# A nanobody against a MaoC-like protein: reading the interface one mutation at a time

The target is a MaoC-like domain-containing protein from Candidatus Lokiarchaeota archaeon, possibly shown here as a single domain.

Target sequence: MNETSFKVENLTVGQELPSYSVKVESKIYRRYNRLIREINPIHLNKSYAQKLGFENIVVAGNFLFTFIPKWILDWIPIPSALKKATVYFENPVYPDEEIIHKGTIQEIEELSGQIKVICEYHVEKGDGTPTSKGKIILNFKK

The binder is a nanobody, numbered sequentially along the chain shown rather than by an antibody scheme.

Starting nanobody: QVQLVESGGGLVQAGGSLRLSCAASGSISSFIEVGWYRQAPGKQRELVAAIFNDFIEAYADSVKGRFTLSRDNAKNTVYLQMNSLKPEDTAVYYCNVEKRRQYWGQGTQVTVSS

Predicted structure:
Amino acid sequence: MNETSFKVENLTVGQELPSYSVKVESKIYRRYNRLIREINPIHLNKSYAQKLGFENIVVAGNFLFTFIPKWILDWIPIPSALKKATVYFENPVYPDEEIIHKGTIQEIEELSGQIKVICEYHVEKGDGTPTSKGKIILNFKK
Amino acid sequence: QVQLVESGGGLVQAGGSLRLSCAASGSISSFIEVGWYRQAPGKQRELVAAIFNDFIEAYADSVKGRFTLSRDNAKNTVYLQMNSLKPEDTAVYYCNVEKRRQYWGQGTQVTVSS
């Protein structure tokens, strides 16, 4: 890789982002729950979640969101560019499931010496089940 | 210890709008999560909208396009703009912040009449 290989002018509307897959490891998720003092039993107690019709405890959205910056920074290693993400929940994610992040550049806007890139994305399980979707907003200085 | 004060709830007709406010006793930019949950009678408390790690805005799918979260870090206040309200939005709305533990406000009632 050159010293700085990324150039914002090479981005185009309709371009697909590199996909990003991660396994939601049960041991790591349980440690996260302890650190944040999670209290919602749907995230902690399998029997409770099963009585509500879920397969297992449901992985909390706040844990799942930690993968978004990782995904984007693997693609574009400019932390200051990642300005905002929106997330809309669709289906639950369970521990030890693999989730896959996929996205597309939907809009590139140049304004006041800055370049704004809007990506739409979705997250799905290995079997194609959608789990969440949203937008990612990147901002670059010219 | 974090103190949270909600305001802005009330009775509104379907299709109407309300803006909820939550004032925090400490800096809201220091929290992992700042946002709103709601609980209707006989239902579990559910996420409505929240900001995570200062840049992720998460919403329940049921409020997509109708509710907008915002914040004013100088005033340590988070807002929920609720447009196109429906009777099913009727609930007690709770401000929530998370750092090393979760903190909750007392709740503000939102009632949407048909």
């Amino acid at each position: 890789m050159n010293e700085t290989s990324f150039k914002v002018e090479n981005l185009t509307v309709g371009q697909e982002l590199p996909s990003y897959s991660v396994k939601v490891e049960s041991k790591i998720y349980r440690r996260y729950n302890r650190l944040i003092r999670e209290i919602n039993p749907i995230h902690l107690n399998k029997s409770y979640a099963q009585k509500l019709g879920f397969e297992n405890i449901v992985v909390a959205g706040n844990f799942l969101f930690t993968f978004i910056p990782k995904w984007i920074l693997d693609w574009i290693p400019i932390p200051s560019a990642l300005k905002k993400a929106t997330v809309y929940f669709e289906n639950p994610v369970y521990p030890d499931e693999e989730i896959i992040h996929k996205g597309t550049i939907q809009e590139i806007e140049e304004l006041s010496g800055q370049i704004k890139v809007i990506c739409e994305y979705h997250v799905e399980k290995g079997d194609g089940t959608p789990t969440s979707k949203g937008k990612i907003i990147l901002n670059f200085k010219k | 210890q974090v103190q949270l004060v909600e305001s802005g709830g009330g009775l509104v007709q379907a299709g109407g709008s309300l803006r909820l406010s939550c004032a925090a006793s400490g800096s809201i930019s220091s929290f992992i999560e700042v946002g709103w949950y709601r609980q209707a009678p006989g239902k579990q408390r559910e996420l409505v909208a929240a900001i995570f790690n200062d840049f992720i805005e998460a919403y329940a799918d049921s409020v997509k396009g109708r509710f907008t979260l915002s914040r004013d870090n100088a005033k340590n206040t988070v807002y929920l703009q609720m447009n196109s309200l429906k009777p099913e939005d009727t609930a007690v709305y709770y401000c929530n912040v998370e750092k090393r533990r979760q903190y909750w406000g007392q709740g503000t009632q939102v009632t949407v009449s048909s």

Where does the nanobody sit? On the target, the site combines helix residues, among them Y32, I36, N62, F65 and T66, with a strand running from K83 to F89. Nearby loops add R37 and E38. The binder brings CDR2 alongside that strand, with its backbone hydrogen-bonding to the backbone of A85 and V87, while CDR1 and CDR3 lie towards the helices.

Nothing here has been tested at the bench: structures and outcomes alike are computed. Each variant is compared with the incumbent, the best design so far, and replaces it only if it scores higher.

## CDR3 beside R37

What happens when an arginine in CDR3 gives way to the smallest residue of all, R101→G? The variant scores above the incumbent and takes its place. In the starting design, the binder's R101 lies close to the target's R37, two positive charges near each other. G101 merely grazes the target's I36, and the binder's I32 now rests against I36 as well. Relief from like-charge repulsion is a reasonable inference.

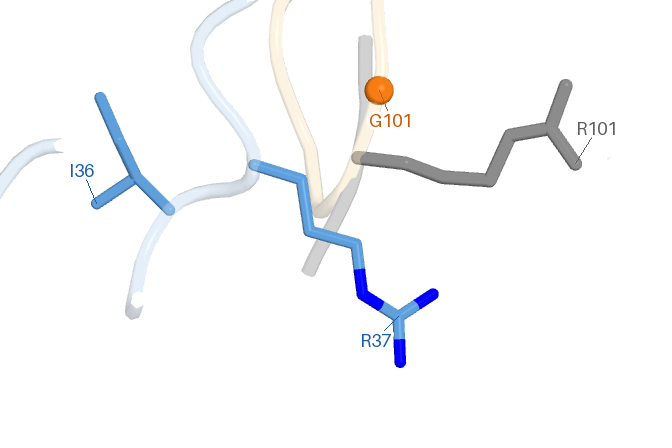
Close-up of R101→G, with the old side chain in gray, the new one in orange and the target's I36 and R37 in blue. Here and below, any dashes link polar atoms that lie close in one sampled model; the text goes by what most predictions agree on, which may be fewer bonds.

## CDR2 along K84 and F65

Now move to E57 in CDR2. What if it keeps its size but loses its charge, as in E57→Q? The modelled interaction gets weaker, and the incumbent stays. E57 lies against the target's K84 and forms a salt bridge with it, while its backbone bonds to A85 and V87. Q57 keeps everything except the salt bridge. Elsewhere, I32 loses I36 and A58 loses F89. The missing charge opposite K84 probably accounts for part of the drop.

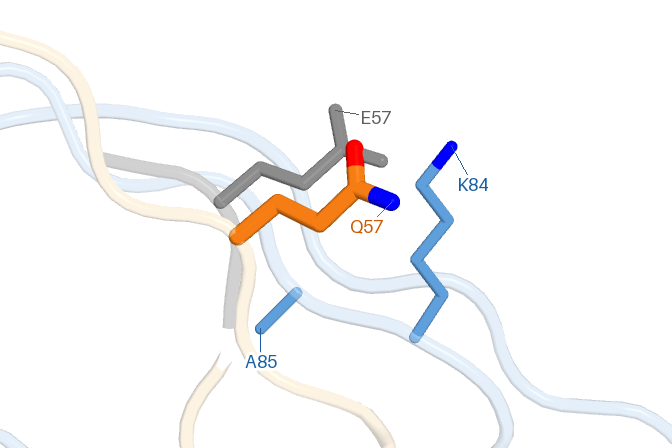
Close-up of E57→Q, with the target's K84 and A85.

If glutamine is one test of E57, what does a greasy side chain do there, E57→L? Computed binding goes down by a wide margin, so glutamate remains. The model finds no binding pose it can trust, which leaves no new contacts to read. Leucine can offer K84 neither a charge nor a polar group, and that is the likely difficulty.

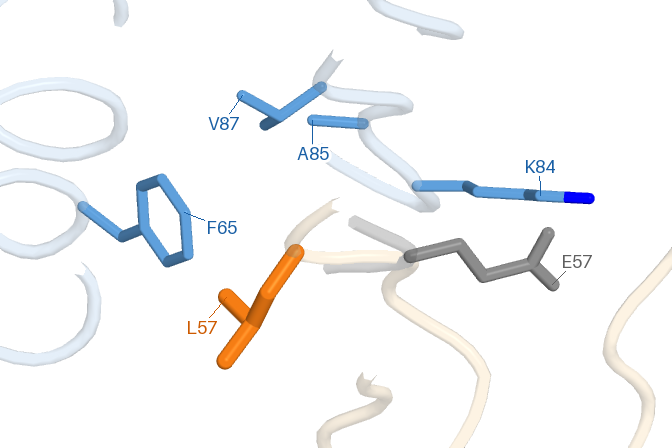
Close-up of E57→L, laid onto the earlier design's pose, with the target's F65, K84, A85 and V87.

Then is negative charge all that matters? E57→D keeps the charge on a shorter side chain. This variant also scores far below the incumbent and is not carried forward. Again the model cannot place the binder reliably. Since aspartate has the right charge, the shorter reach towards K84 is the natural suspect.

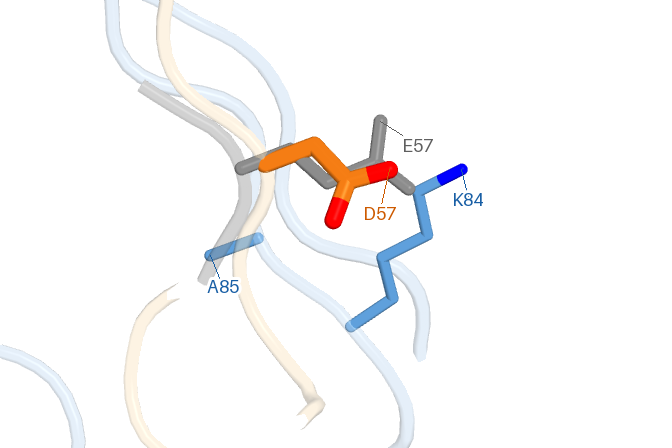
Close-up of E57→D, laid onto the earlier design's pose, with the target's K84 and A85.

Next door is I56, also in CDR2. Can it become acidic, I56→D? The modelled interaction gets much weaker, and isoleucine stays. I56 packs against the target's F65, an aromatic and nonpolar partner; with D56, no dependable pose emerges. A charged group is probably a poor match for that ring.

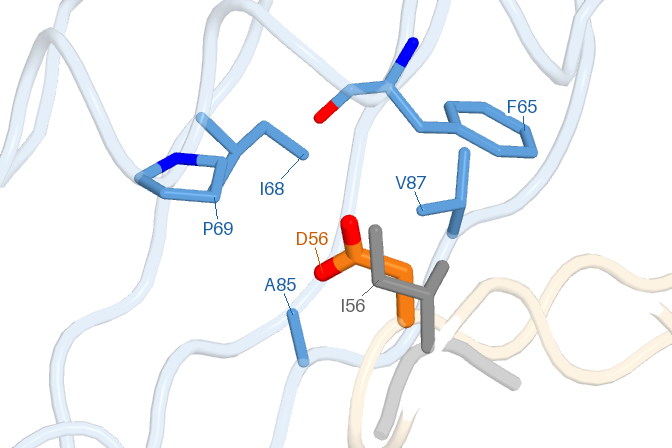
Close-up of I56→D, laid onto the earlier design's pose, with the target's F65, I68, P69, A85 and V87.

## CDR1 and CDR2 between the helices and the strand

What if two positions change together, I32→F in CDR1 and N53→L in CDR2? The double variant scores above the incumbent, and both mutations are carried forward. Before, the binder's I32 touches the target's I36 and N62; F32 instead lies against the target's Y32 and N62. At the second position, N53 makes only slight contact with N62, whereas L53 packs against T66. More nonpolar surface in contact may help, but this pair alone cannot divide the credit.

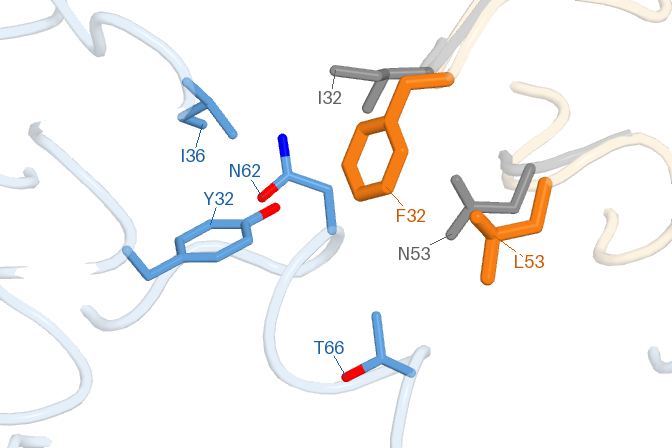
Close-up of I32→F and N53→L, with the target's Y32, I36, N62 and T66.

Is there room for a longer side chain at A58, in the middle of CDR2? A58→M puts the question, and computed binding goes down sharply; alanine stays. A58 nestles against both F65 and F89 of the target. M58 keeps F65 but loses F89, and the disturbance spreads: L47 also leaves F89, L53 leaves T66, and the backbone bond from Y59 to F89 disappears. Methionine is probably too bulky for this spot.

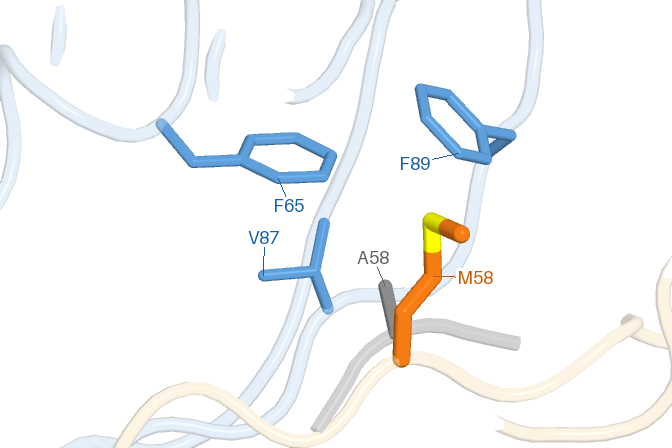
Close-up of A58→M, with the target's F65, V87 and F89.

Can the two mutations that arrived together be separated? L53→N reverses one of them while F32 stays. The variant scores far below the incumbent, so L53 is kept. The contact with T66 goes, and N53 finds no lasting partner on the target. K64 does gain contact with the target's K133, but both are positively charged. Leucine's nonpolar bulk therefore seems to matter in this version of the design, though F32's own share remains open.

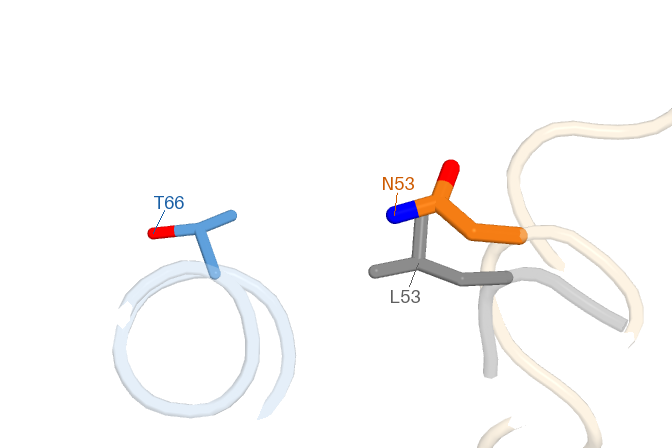
Close-up of L53→N, with the target's T66.

How much depends on the aromatic residue at the end of CDR2? Y59→D removes it, and the modelled interaction becomes far weaker; tyrosine stays. Y59 packs against the target's Y88, and its backbone bonds to V87 and F89. With D59 the model settles on no clear pose. Swapping an aromatic ring for a small charged group probably removes favourable contact with Y88.

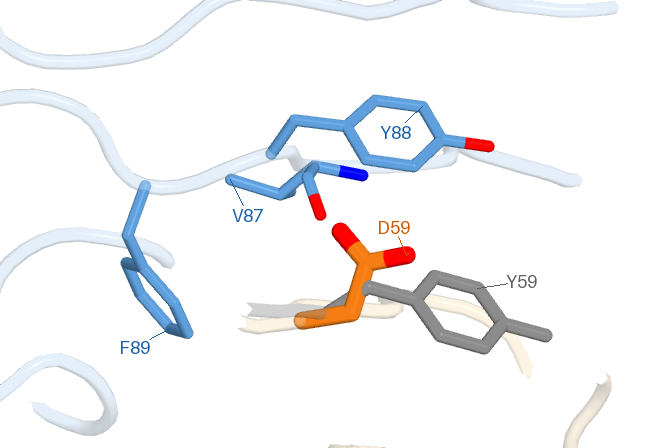
Close-up of Y59→D, laid onto the earlier design's pose, with the target's V87, Y88 and F89.

Back at E57, what does a stiff residue do, E57→P? Computed binding falls a long way, and glutamate holds its place. The incumbent has the salt bridge to K84 and the backbone bonds to A85 and V87; the proline variant has no reliable pose in which to look for either. Proline has no charge to offer K84, which fits the earlier results at this position.

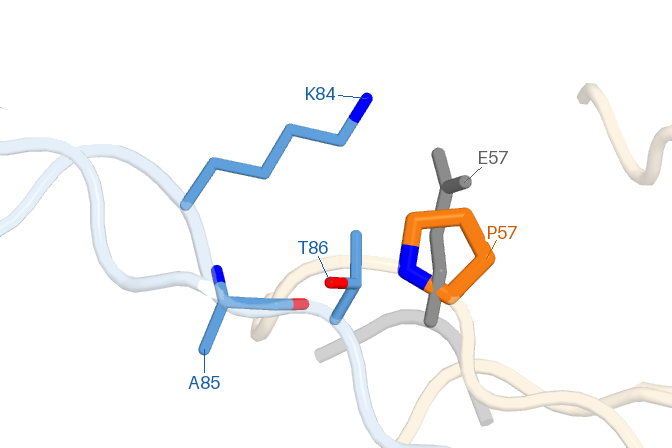
Close-up of E57→P, laid onto the earlier design's pose, with the target's K84, A85 and T86.

What if CDR1 and CDR2 change together again, this time with F32→R and A58→Y? The pair scores below the incumbent, and neither mutation is kept. F32 had packed against the target's Y32 and N62, while R32 only brushes Y32 and T66. Y58 holds on to F89 but not F65. I56 gains I68, yet L47 loses F89, and Y59 loses both its backbone bond to V87 and its packing on Y88. Either mutation could be responsible, or both.

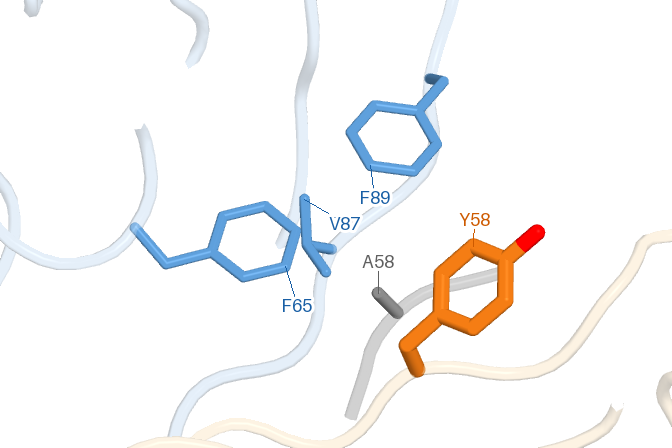
Close-up of A58→Y, from the variant that also carries F32→R, with the target's F65, V87 and F89.

## The corner at N62 and F65

F52, in CDR2, is an aromatic residue facing N62 and F65 of the target. Would a smaller aliphatic one do, F52→I? The variant scores far above the incumbent and replaces it. Curiously, I52 touches the same two residues as F52 did. The visible differences lie further along: A60 now packs against F89, and D61 makes a backbone bond to F89, although its negative charge also lies close to the target's E90. The extended backbone pairing may contribute, but the contacts at position 52 do not explain so large a gain.

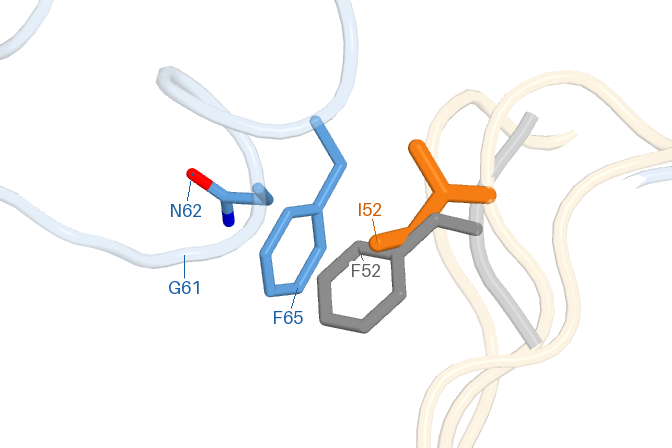
Close-up of F52→I, with the target's G61, N62 and F65.

Will close relatives do equally well in this corner? E33→Q in CDR1 and I52→L in CDR2 are tried together. The modelled interaction gets far weaker, and both revert. Q33 keeps E33's hydrogen bond to N62 but not its packing there, and L52 still touches N62 and F65. E98 gains a hydrogen bond to N62, while F32 loses T66 and F55 loses A85. These modest shifts don't account for the size of the fall, nor do they show which mutation causes it.

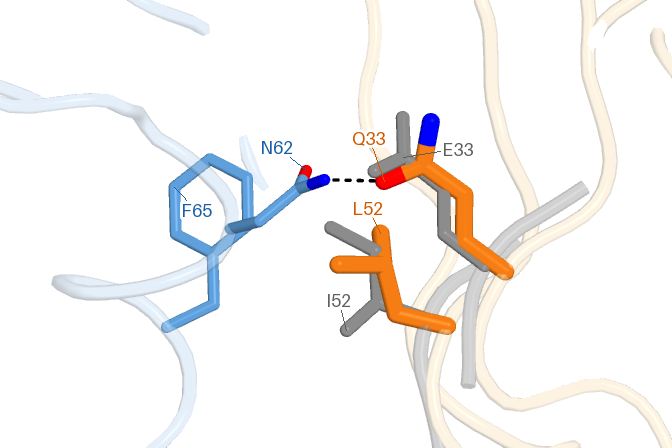
Close-up of I52→L and E33→Q, with the target's N62 and F65.

Does CDR1 still need its aromatic ring? F32→S tests that alone, and computed binding goes down; phenylalanine stays. In the incumbent, F32 packs against the target's Y32, N62 and T66. S32 has no stable contact with the target, and the hydrogen bond from Q102 to E38 is lost too. Serine is small and polar, so it probably cannot replace the contact surface of the ring.

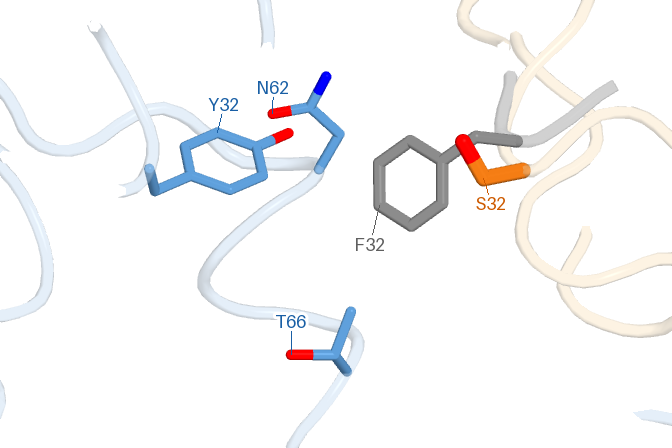
Close-up of F32→S, with the target's Y32, N62 and T66.

## CDR3 again, then the centre of CDR2

With so much of the interface changed, would the original arginine now be welcome, G101→R? The variant scores below the incumbent, and glycine remains. R101 does pack against R37, but it brings back the meeting of like charges. There are gains: E98 hydrogen-bonds to the target's Y32 and N62, and Q102 forms a backbone bond with I36. Q44, however, loses L52. Repulsion near R37 plausibly outweighs the new bonds.

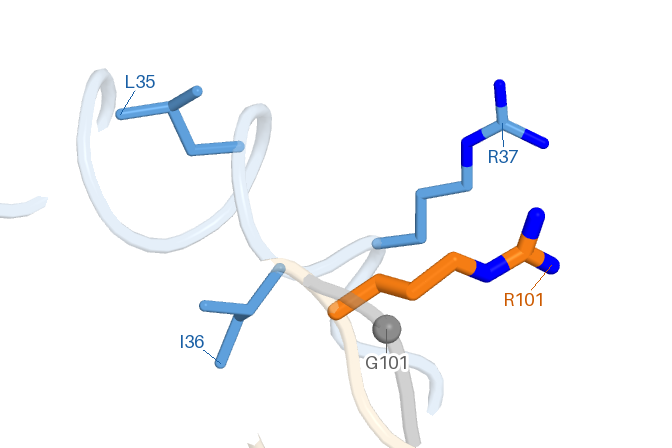
Close-up of G101→R, with the target's L35, I36 and R37.

And the neighbouring arginine, if one positive residue replaces another, R100→K? The scores are level, and the incumbent stays as it is. Both R100 and K100 come only marginally near R37. With the charge unchanged and so little contact at stake, an even result is unsurprising.

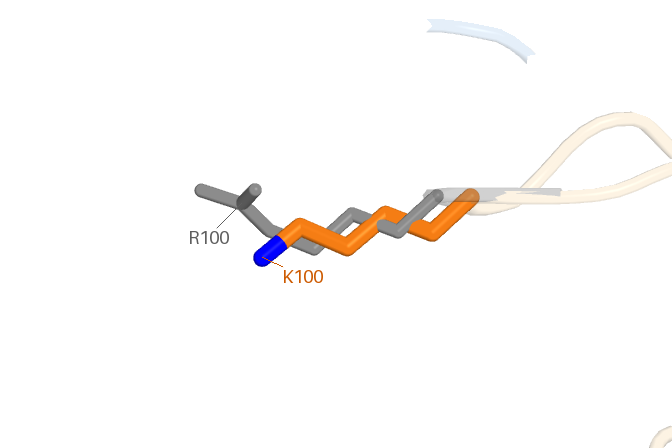
Close-up of R100→K, where no target residue is close enough to be drawn.

What does tyrosine do at position 58 when nothing else changes, A58→Y? The modelled interaction gets far weaker, and alanine stays. A58 contacts both F65 and F89; the tyrosine variant yields no pose worth interpreting. As with methionine, size is the likely obstacle.

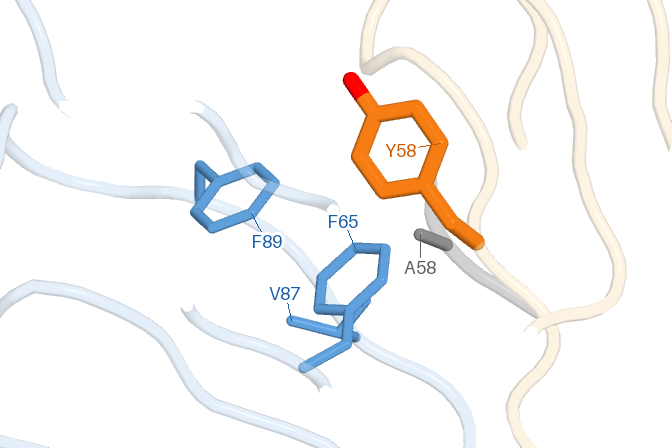
Close-up of A58→Y, with the target's F65, V87 and F89.

## The design that remains

The best design overall is the incumbent set by F52→I. It also carries R101→G, I32→F and N53→L, and it scores far above the starting nanobody.

Final nanobody: QVQLVESGGGLVQAGGSLRLSCAASGSISSFFEVGWYRQAPGKQRELVAAIILDFIEAYADSVKGRFTLSRDNAKNTVYLQMNSLKPEDTAVYYCNVEKRGQYWGQGTQVTVSS

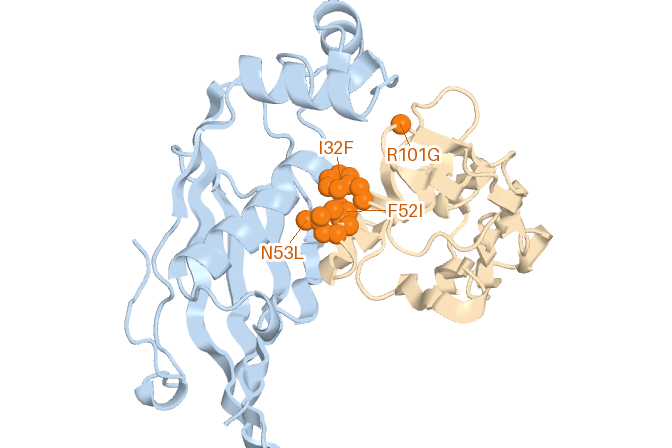
The whole final complex, with the target in pale blue, the binder in pale orange and the side chains that differ from the start as orange spheres.

## What this surface asks of a binder

CDR2 carries most of the modelled interface. Opposite K84, the predictions favor glutamate at position 57, with both negative charge and reach: glutamine, leucine, aspartate and proline all do worse. At 58 they favor a small residue between F65 and F89, since methionine and tyrosine each fail there alone. I56 suits F65 and Y59 suits Y88, with the caution that aspartate is the only replacement tried at either position.

Around the helices, the predictions favor an aromatic residue at 32, where serine alone costs computed binding. Leucine at 53 beats asparagine, but that comparison predates I52, and in the final model L53 shows no clear contact of its own. Isoleucine at 52 beats phenylalanine for reasons the contacts leave unclear; leucine there, and glutamine at 33, were tried only together.

In CDR3, the predictions favor keeping position 101 free of positive charge near R37, a result seen in both directions. Position 100 accepts arginine or lysine equally. What should a binder avoid, then? Bulk at 58, acid against F65 or Y88, and anything at 57 that gives up the charge or the reach towards K84.